User: An arginine in a loop of my target lies against three aspartates of a helical minibinder. The target is a DNA repair protein from Pasteurellaceae, possibly a single domain.

Target: MAKLVCINQIENKIRLLQREREQVVKHLALVDDKLQKLEHALEVLQHRHSVNEYNTANFTYKLYKRLFKGKLRKMLIEVLKQEPNRSFTVNELITLVLIKDGQAGKPITAQHTVSMRGALRHWLNKGIVERIEYNVVNIRWQLKQQ

Starting binder: SEEKEELIEQIAAYVVVVSELEPDLSYLAEEYEEVTSEEQLKDFVYVALQALYDDDFGDEELKESFMRVLNAYLALIQ

The two are predicted to dock like this:
Amino acid sequence: MAKLVCINQIENKIRLLQREREQVVKHLALVDDKLQKLEHALEVLQHRHSVNEYNTANFTYKLYKRLFKGKLRKMLIEVLKQEPNRSFTVNELITLVLIKDGQAGKPITAQHTVSMRGALRHWLNKGIVERIEYNVVNIRWQLKQQ
Amino acid sequence: SEEKEELIEQIAAYVVVVSELEPDLSYLAEEYEEVTSEEQLKDFVYVALQALYDDDFGDEELKESFMRVLNAYLALIQ
Repeated sequence: MAKLVCINQIENKIRLLQREREQVVKHLALVDDKLQKLEHALEVLQHRHSVNEYNTANFTYKLYKRLFKGKLRKMLIEVLKQEPNRSFTVNELITLVLIKDGQAGKPITAQHTVSMRGALRHWLNKGIVERIEYNVVNIRWQLKQQ
Repeated sequence: SEEKEELIEQIAAYVVVVSELEPDLSYLAEEYEEVTSEEQLKDFVYVALQALYDDDFGDEELKESFMRVLNAYLALIQ
């Protein structure tokens, strides 16, 4: 006995709905996680007070040692614009920015790398910079070519 | 100490709020999730201070409040 065509059609609709259900469940989990994190953060911030006020009286911006003296996002763009067709590694960008910042020769640290990736991500999201991946270990950055 | 733990909790809360409200800083939440040690937290605090300094933050009170907590943490662990 051959299987009815309507049985195949219903089986296909069931598979589609199961797939949709999986997506809805995953999305709900993400929303619940974000909601929980925001509700907890709100509770913490609504009940903070005396510590921040006390520490504000004794602390200034100059208590920490800045990684870059100038504005990193701005200096990064200036470096890229000096050679608008060149692609750069993160370490090359840090080196060039440190020279521009009056810190030539300063050793590159993990904090420099994370900060530079953040600045690059900012310009990537703005569509100003693009990421070029030649292979998994050779990633370069440049001004977006038109 | 209770002060240190309170500051750490506030840092986590500010990271969540700033990452949600300021899209250009949303990567801070991803970086913070990778913090598993006090040394990594110190590194994160320096990165966050630079990011806040760079950003043209519309909510100056939120920015200043977060920077104060970050600076207070650094001063406490010296």

Advisor: That is the target's Arg73. All structures and binding outcomes here are computed estimates, and none has been measured.

User: Is changing the binder's Glu64 to Tyr bad news for binding?

Advisor: Neither good nor bad, by prediction. This helix 4 glutamate has no lasting target contact, and tyrosine only grazes target Tyr61. The starting design remains the baseline.

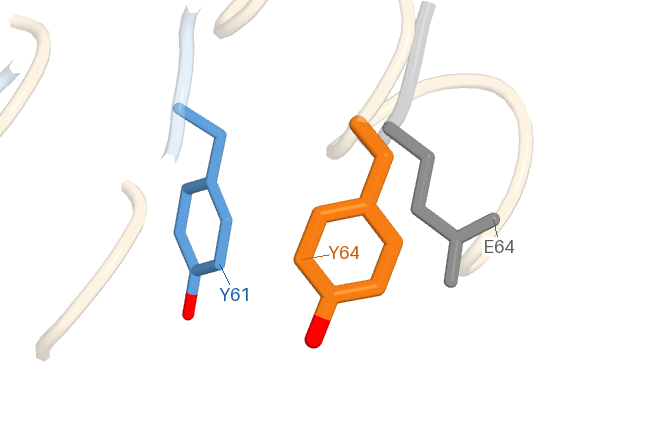
Glu64 to Tyr near target Tyr61, with the old side chain gray, the new orange and target residues blue. Only one of the repeated predictions is pictured each time, with dashes for its possible hydrogen bonds; the text follows the consensus of the predictions, so the two can differ.

User: Tighter or looser after Glu31 to Leu with Arg68 to Gln?

Advisor: Predicted tighter, and both enter the baseline. In helix 2, Glu31 only brushes target Arg117, whereas leucine packs against target Arg121, plausibly along its hydrocarbon stem. In helix 4, position 68 trades packing on target Thr56 for a faint touch on Val51. Neither change can be credited alone.

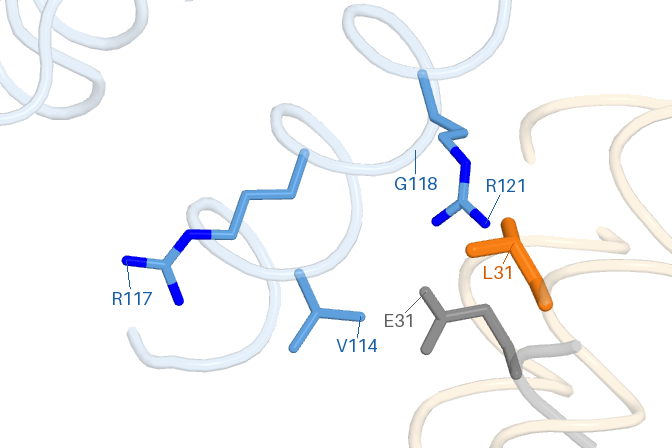
Glu31 to Leu beside target Val114, Arg117, Gly118 and Arg121.

User: Does Leu31 to Asp leave binding intact?

Advisor: No, it impairs predicted binding, so leucine stays. Aspartate adds a salt bridge to target Arg121, but the binder's Asp24 and Glu30 lose hydrogen bonds to target Arg73 and Asn125. Nonpolar packing seems worth more here than a charge pair.

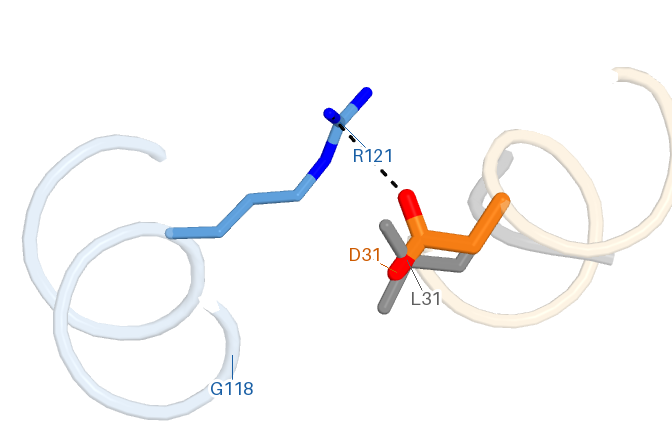
Leu31 to Asp beside target Gly118 and Arg121.

User: Is Ala13 to Ile with Glu30 to Arg bad news?

Advisor: Yes, the modelled binding weakens, and both are dropped. Isoleucine keeps alanine's contacts with target Ala41, Val44 and Leu45, but its helix 1 neighbors lose packing, suggesting crowding. Arg30 still hydrogen-bonds to target Asn125 but forfeits the salt bridge to Arg121. Either could be responsible.

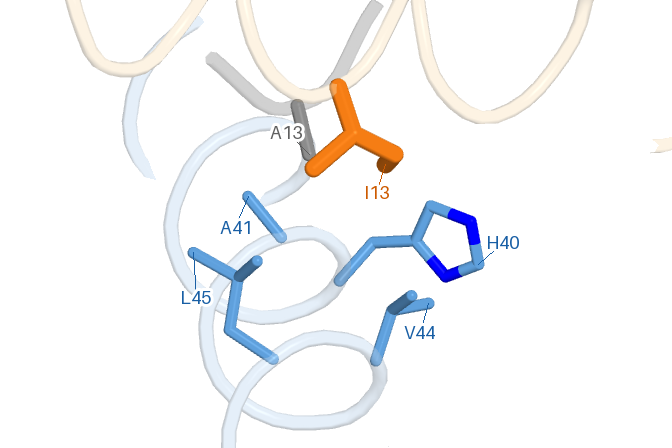
Ala13 to Ile against target Ala41, Val44 and Leu45.

User: Tighter or looser with Asn71 to Met and Ala72 to Leu?

Advisor: Tighter in the prediction, and the pair joins the baseline. Methionine packs on target Tyr64, as asparagine does. Ala72 hardly reaches target Val51, while leucine rests against target Tyr54. Together they probably give helix 4 a better nonpolar fit to this aromatic loop.

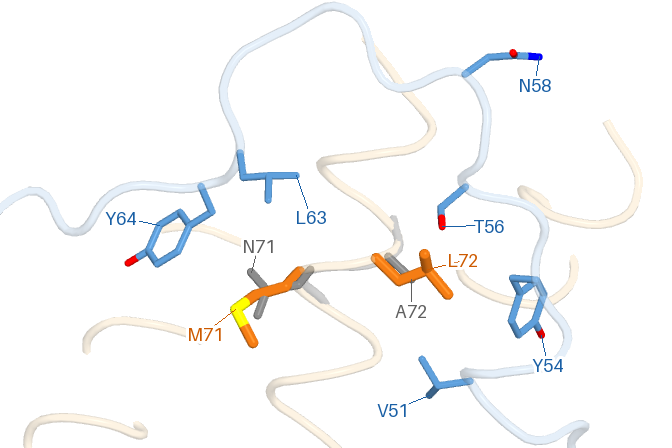
Asn71 to Met and Ala72 to Leu near target Val51, Tyr54 and Tyr64.

User: Does binding survive Ala75 to Gly?

Advisor: It is predicted to suffer, so alanine stays. Alanine packs on target Phe59, while glycine merely skims Phe59 and Leu63. The missing methyl likely costs both packing and helix stability.

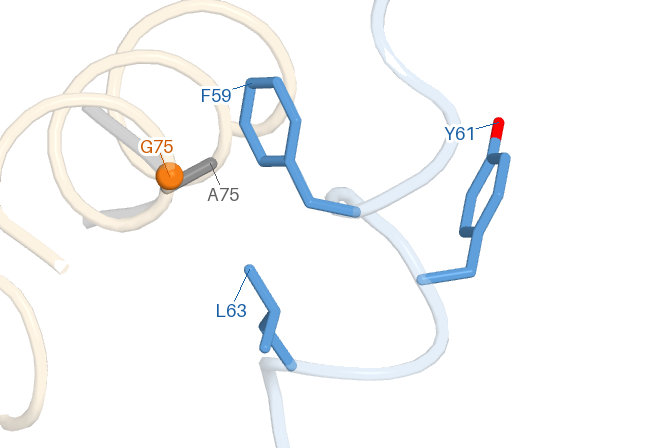
Ala75 to Gly near target Phe59 and Leu63.

User: Is Leu72 to Phe with Leu76 to Phe harmful?

Advisor: No, predicted binding is about level, and the baseline stands. Phe72 extends the contact from target Tyr54 to Val51, Thr56 and Phe59, while neither residue at 76 holds a contact. The wider packing brings no evident gain.

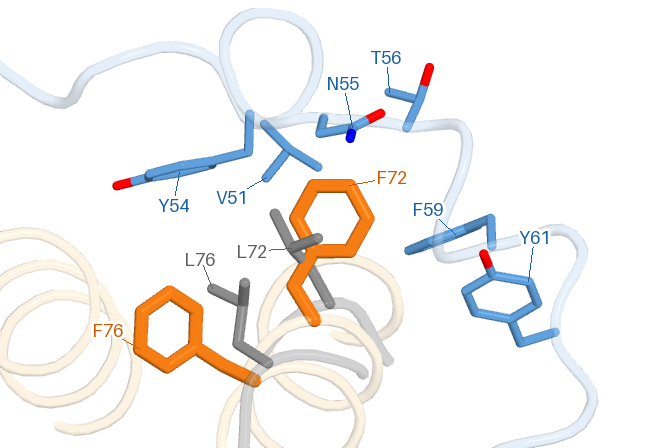
Leu72 to Phe and Leu76 to Phe near target Val51, Tyr54, Thr56 and Phe59.

User: Tighter or looser after Glu3 to Arg?

Advisor: Neither, really, as computed, so glutamate stays. Both side chains pack on target Tyr54 from the start of helix 1, suggesting that charge matters little there.

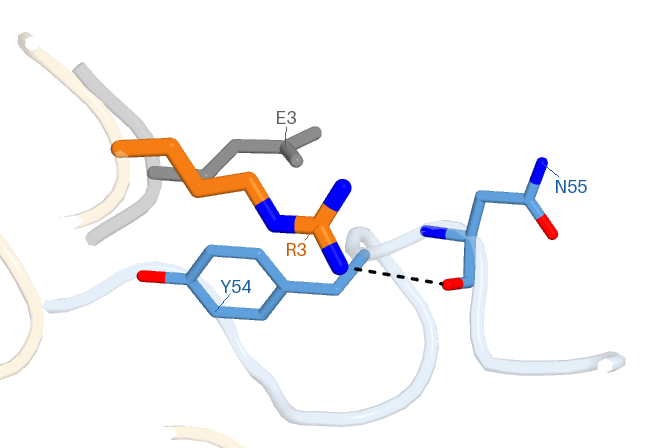
Glu3 to Arg beside target Tyr54 and Asn55.

User: Do Asp24 to Leu and Tyr27 to Leu leave binding intact?

Advisor: No, predicted binding falls sharply, and both are discarded. Asp24, in the loop before helix 2, forms a salt bridge with target Lys126 and backbone hydrogen bonds to Arg73 and His122. Leucine keeps only packing on His122. Tyr27 lies across target Gly118, Arg121 and His122, whereas Leu27 scarcely touches Arg117. The two losses cannot be separated.

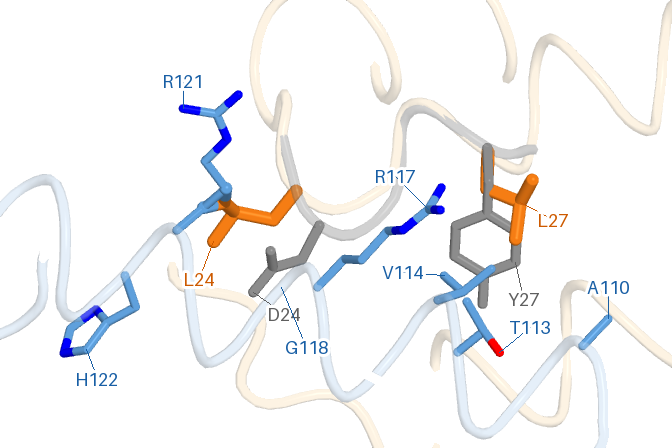
Asp24 to Leu and Tyr27 to Leu near target Arg117, Gly118, Arg121 and His122, with the old binder laid onto the new pose.

User: Is Val17 to Met with Asp54 to Leu bad news?

Advisor: Yes, this variant is predicted to be far worse and is set aside. Val17 lightly touches target Ala41 and Leu45. Asp54, in helix 3, hydrogen-bonds to the backbone of target Leu72 and Arg73, which a leucine side chain cannot do. That may matter, but the variant has no reliable pose to interpret.

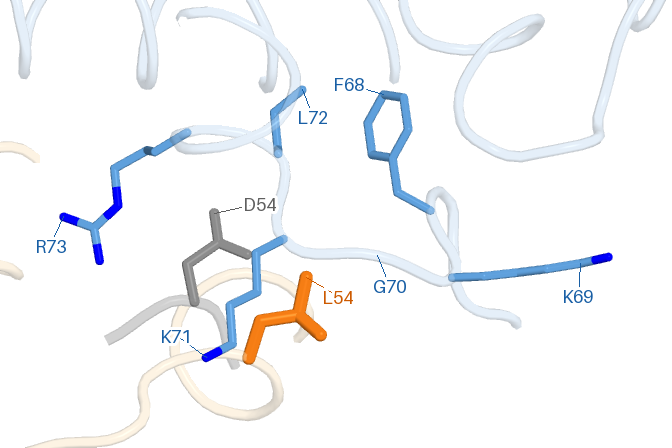
Asp54 to Leu by target Lys71, Leu72 and Arg73.

User: Tighter or looser with Gln78 to Asn?

Advisor: Much the same by prediction, so the baseline holds. The terminal glutamine has no stable contact, and asparagine just brushes target Thr60 and Lys62.

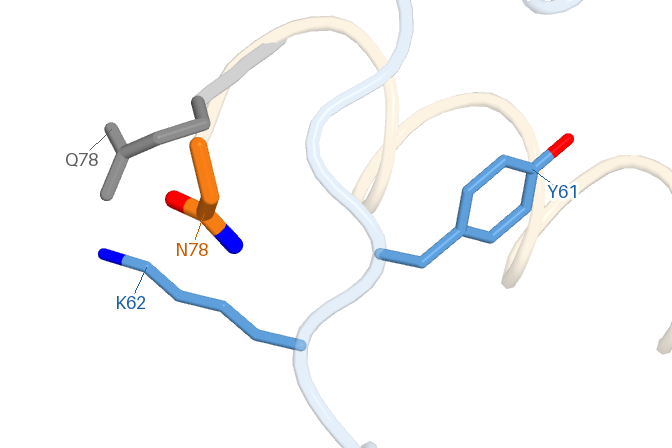
Gln78 to Asn near target Tyr61 and Lys62.

User: Is binding preserved after Leu49 to Tyr with Leu72 to Lys?

Advisor: No, it is expected to be much weaker, and neither is kept. Position 49, in helix 3, packs on target Tyr64 either way. Lys72 shifts from target Tyr54 to Phe59, and the binder's Glu3 and Leu7 also lose Tyr54. A charge may suit this patch poorly, though the tyrosine could share the blame.

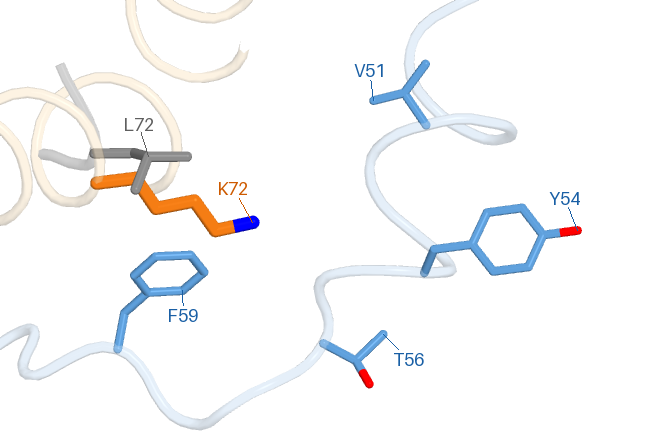
Leu72 to Lys near target Val51, Tyr54, Thr56 and Phe59.

User: Is Asp24 to Lys with Leu72 to Gln bad news?

Advisor: Yes, predicted binding is far weaker, in a different pose, so both go. Lys24 loses aspartate's contacts and only grazes target His40. Gln72 leaves target Tyr54 for Tyr64 and the backbone of Lys62. Repulsion from target Lys126 and lost nonpolar packing are both plausible causes.

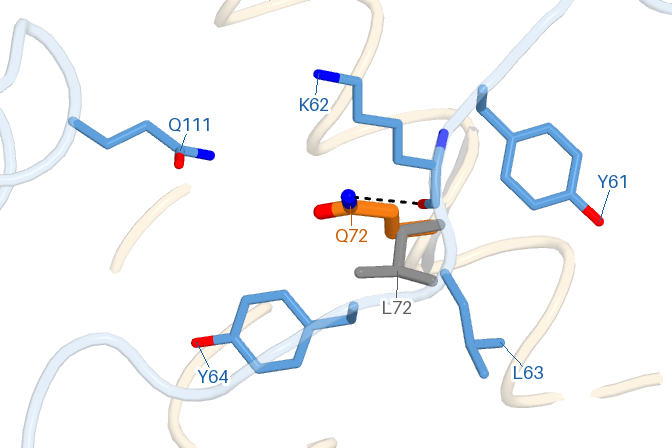
Leu72 to Gln near target Lys62 and Tyr64, with the old binder laid onto the new pose.

User: Tighter or looser after Tyr53 to Trp with Leu76 to Tyr?

Advisor: Looser in the model, so the baseline stands. Tyr53, in helix 3, packs on target Arg66 and Lys71 and hydrogen-bonds to the Lys69 backbone. Tryptophan retains only Arg66. Tyr76 newly packs on target Tyr54 and Asn55 and bonds to the latter's backbone, yet the pair loses overall.

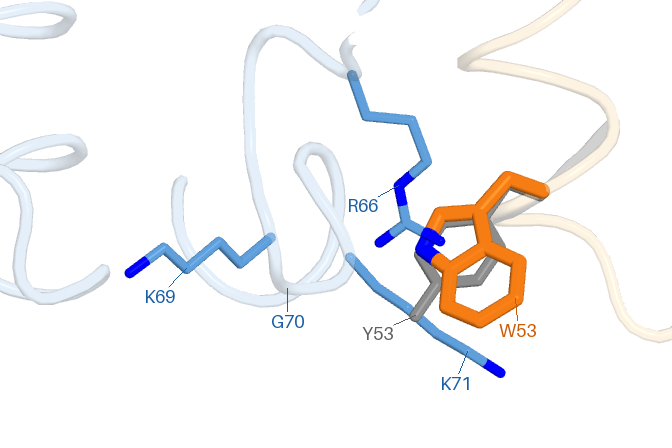
Tyr53 to Trp beside target Arg66, Lys69 and Lys71.

User: Does Tyr53 to Glu leave binding intact?

Advisor: Yes, and it improves predicted binding, making this the baseline. Glutamate replaces the tyrosine's contacts with a salt bridge to target Arg66 and a hydrogen bond to Tyr64. An acid seems well matched to this basic loop. The binder's Glu34 also gains a salt bridge to target Arg117.

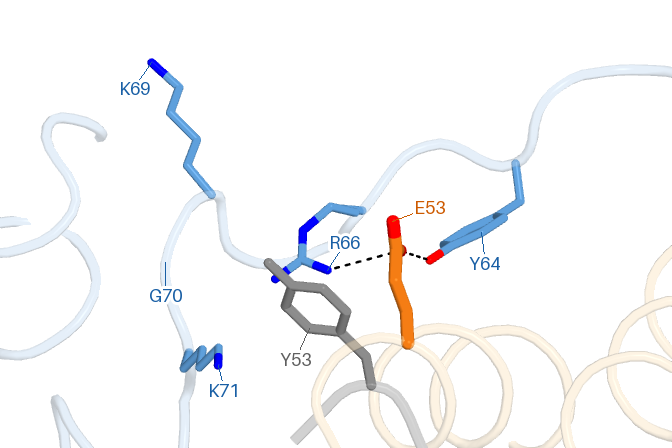
Tyr53 to Glu beside target Tyr64, Arg66 and Lys71.

User: Is Asp55 to Gln bad news?

Advisor: Neither good nor bad, as modelled, and aspartate stays. This loop residue swaps a salt bridge to target Arg73 for a hydrogen bond, apparently an adequate substitute.

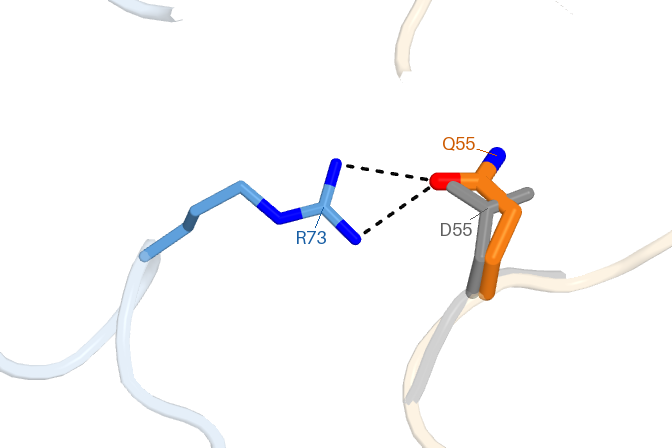
Asp55 to Gln beside target Arg73.

User: Tighter or looser with Tyr14 to Leu and Gln50 to Val?

Advisor: Predicted looser, so neither is adopted. Position 14 packs on target Leu45 either way. Gln50, in helix 3, hydrogen-bonds to the backbone of target Leu67 and Phe68, while valine instead packs on target Leu72 and Ser115. Losing those bonds is a likely cost, though this variant does not isolate it.

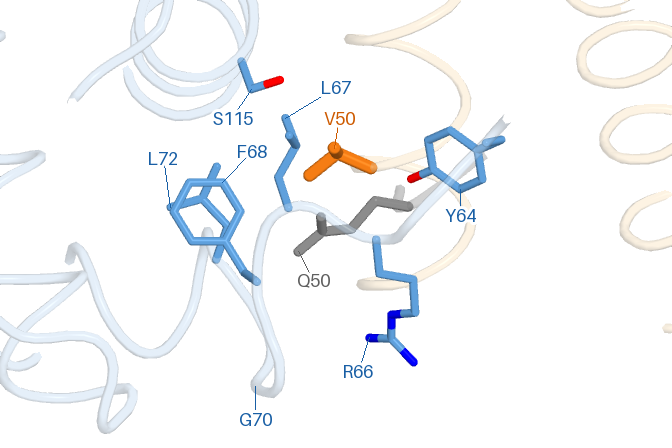
Gln50 to Val near target Leu67, Phe68, Leu72 and Ser115.

User: Which design comes out best?

Advisor: The one carrying Leu31, Glu53, Gln68, Met71 and Leu72. It has a confidently modelled interface and is predicted to bind far better than the start.

Final binder: SEEKEELIEQIAAYVVVVSELEPDLSYLAELYEEVTSEEQLKDFVYVALQALEDDDFGDEELKESFMQVLMLYLALIQ

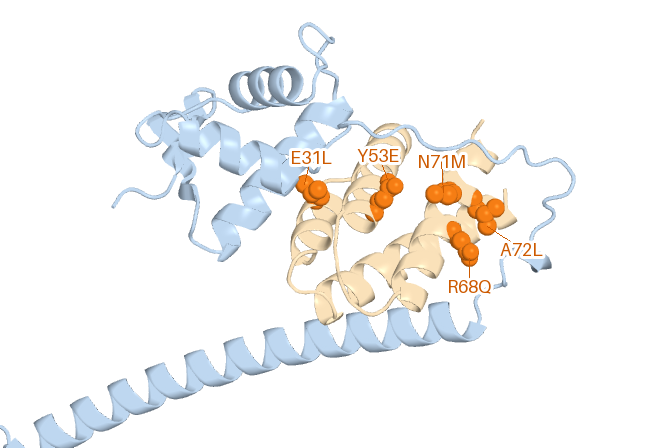
The final complex, with the target pale blue, the binder pale orange and the changed side chains as orange spheres.

User: What does this target want from a binder?

Advisor: The predictions favor nonpolar packing combined with well-placed acids. On the binder, that means Leu31 against target Val114 and Gly118, Met71 on target Tyr64, leucine or phenylalanine at 72 near target Tyr54, and alanine at 75. Glu53 supplies an acid for target Arg66.

They also favor keeping the binder's small Ala13, aromatic Tyr27, hydrogen-bonding Gln50 and acidic Asp24, Glu30 and Asp54, although these are tested only in pairs. Positions 3, 55, 64 and 78 tolerate the changes tried.

They disfavor aspartate at 31 and glycine at 75, and the largest predicted losses come in variants that remove the acid at 24 or 54 or put a polar side chain at 72.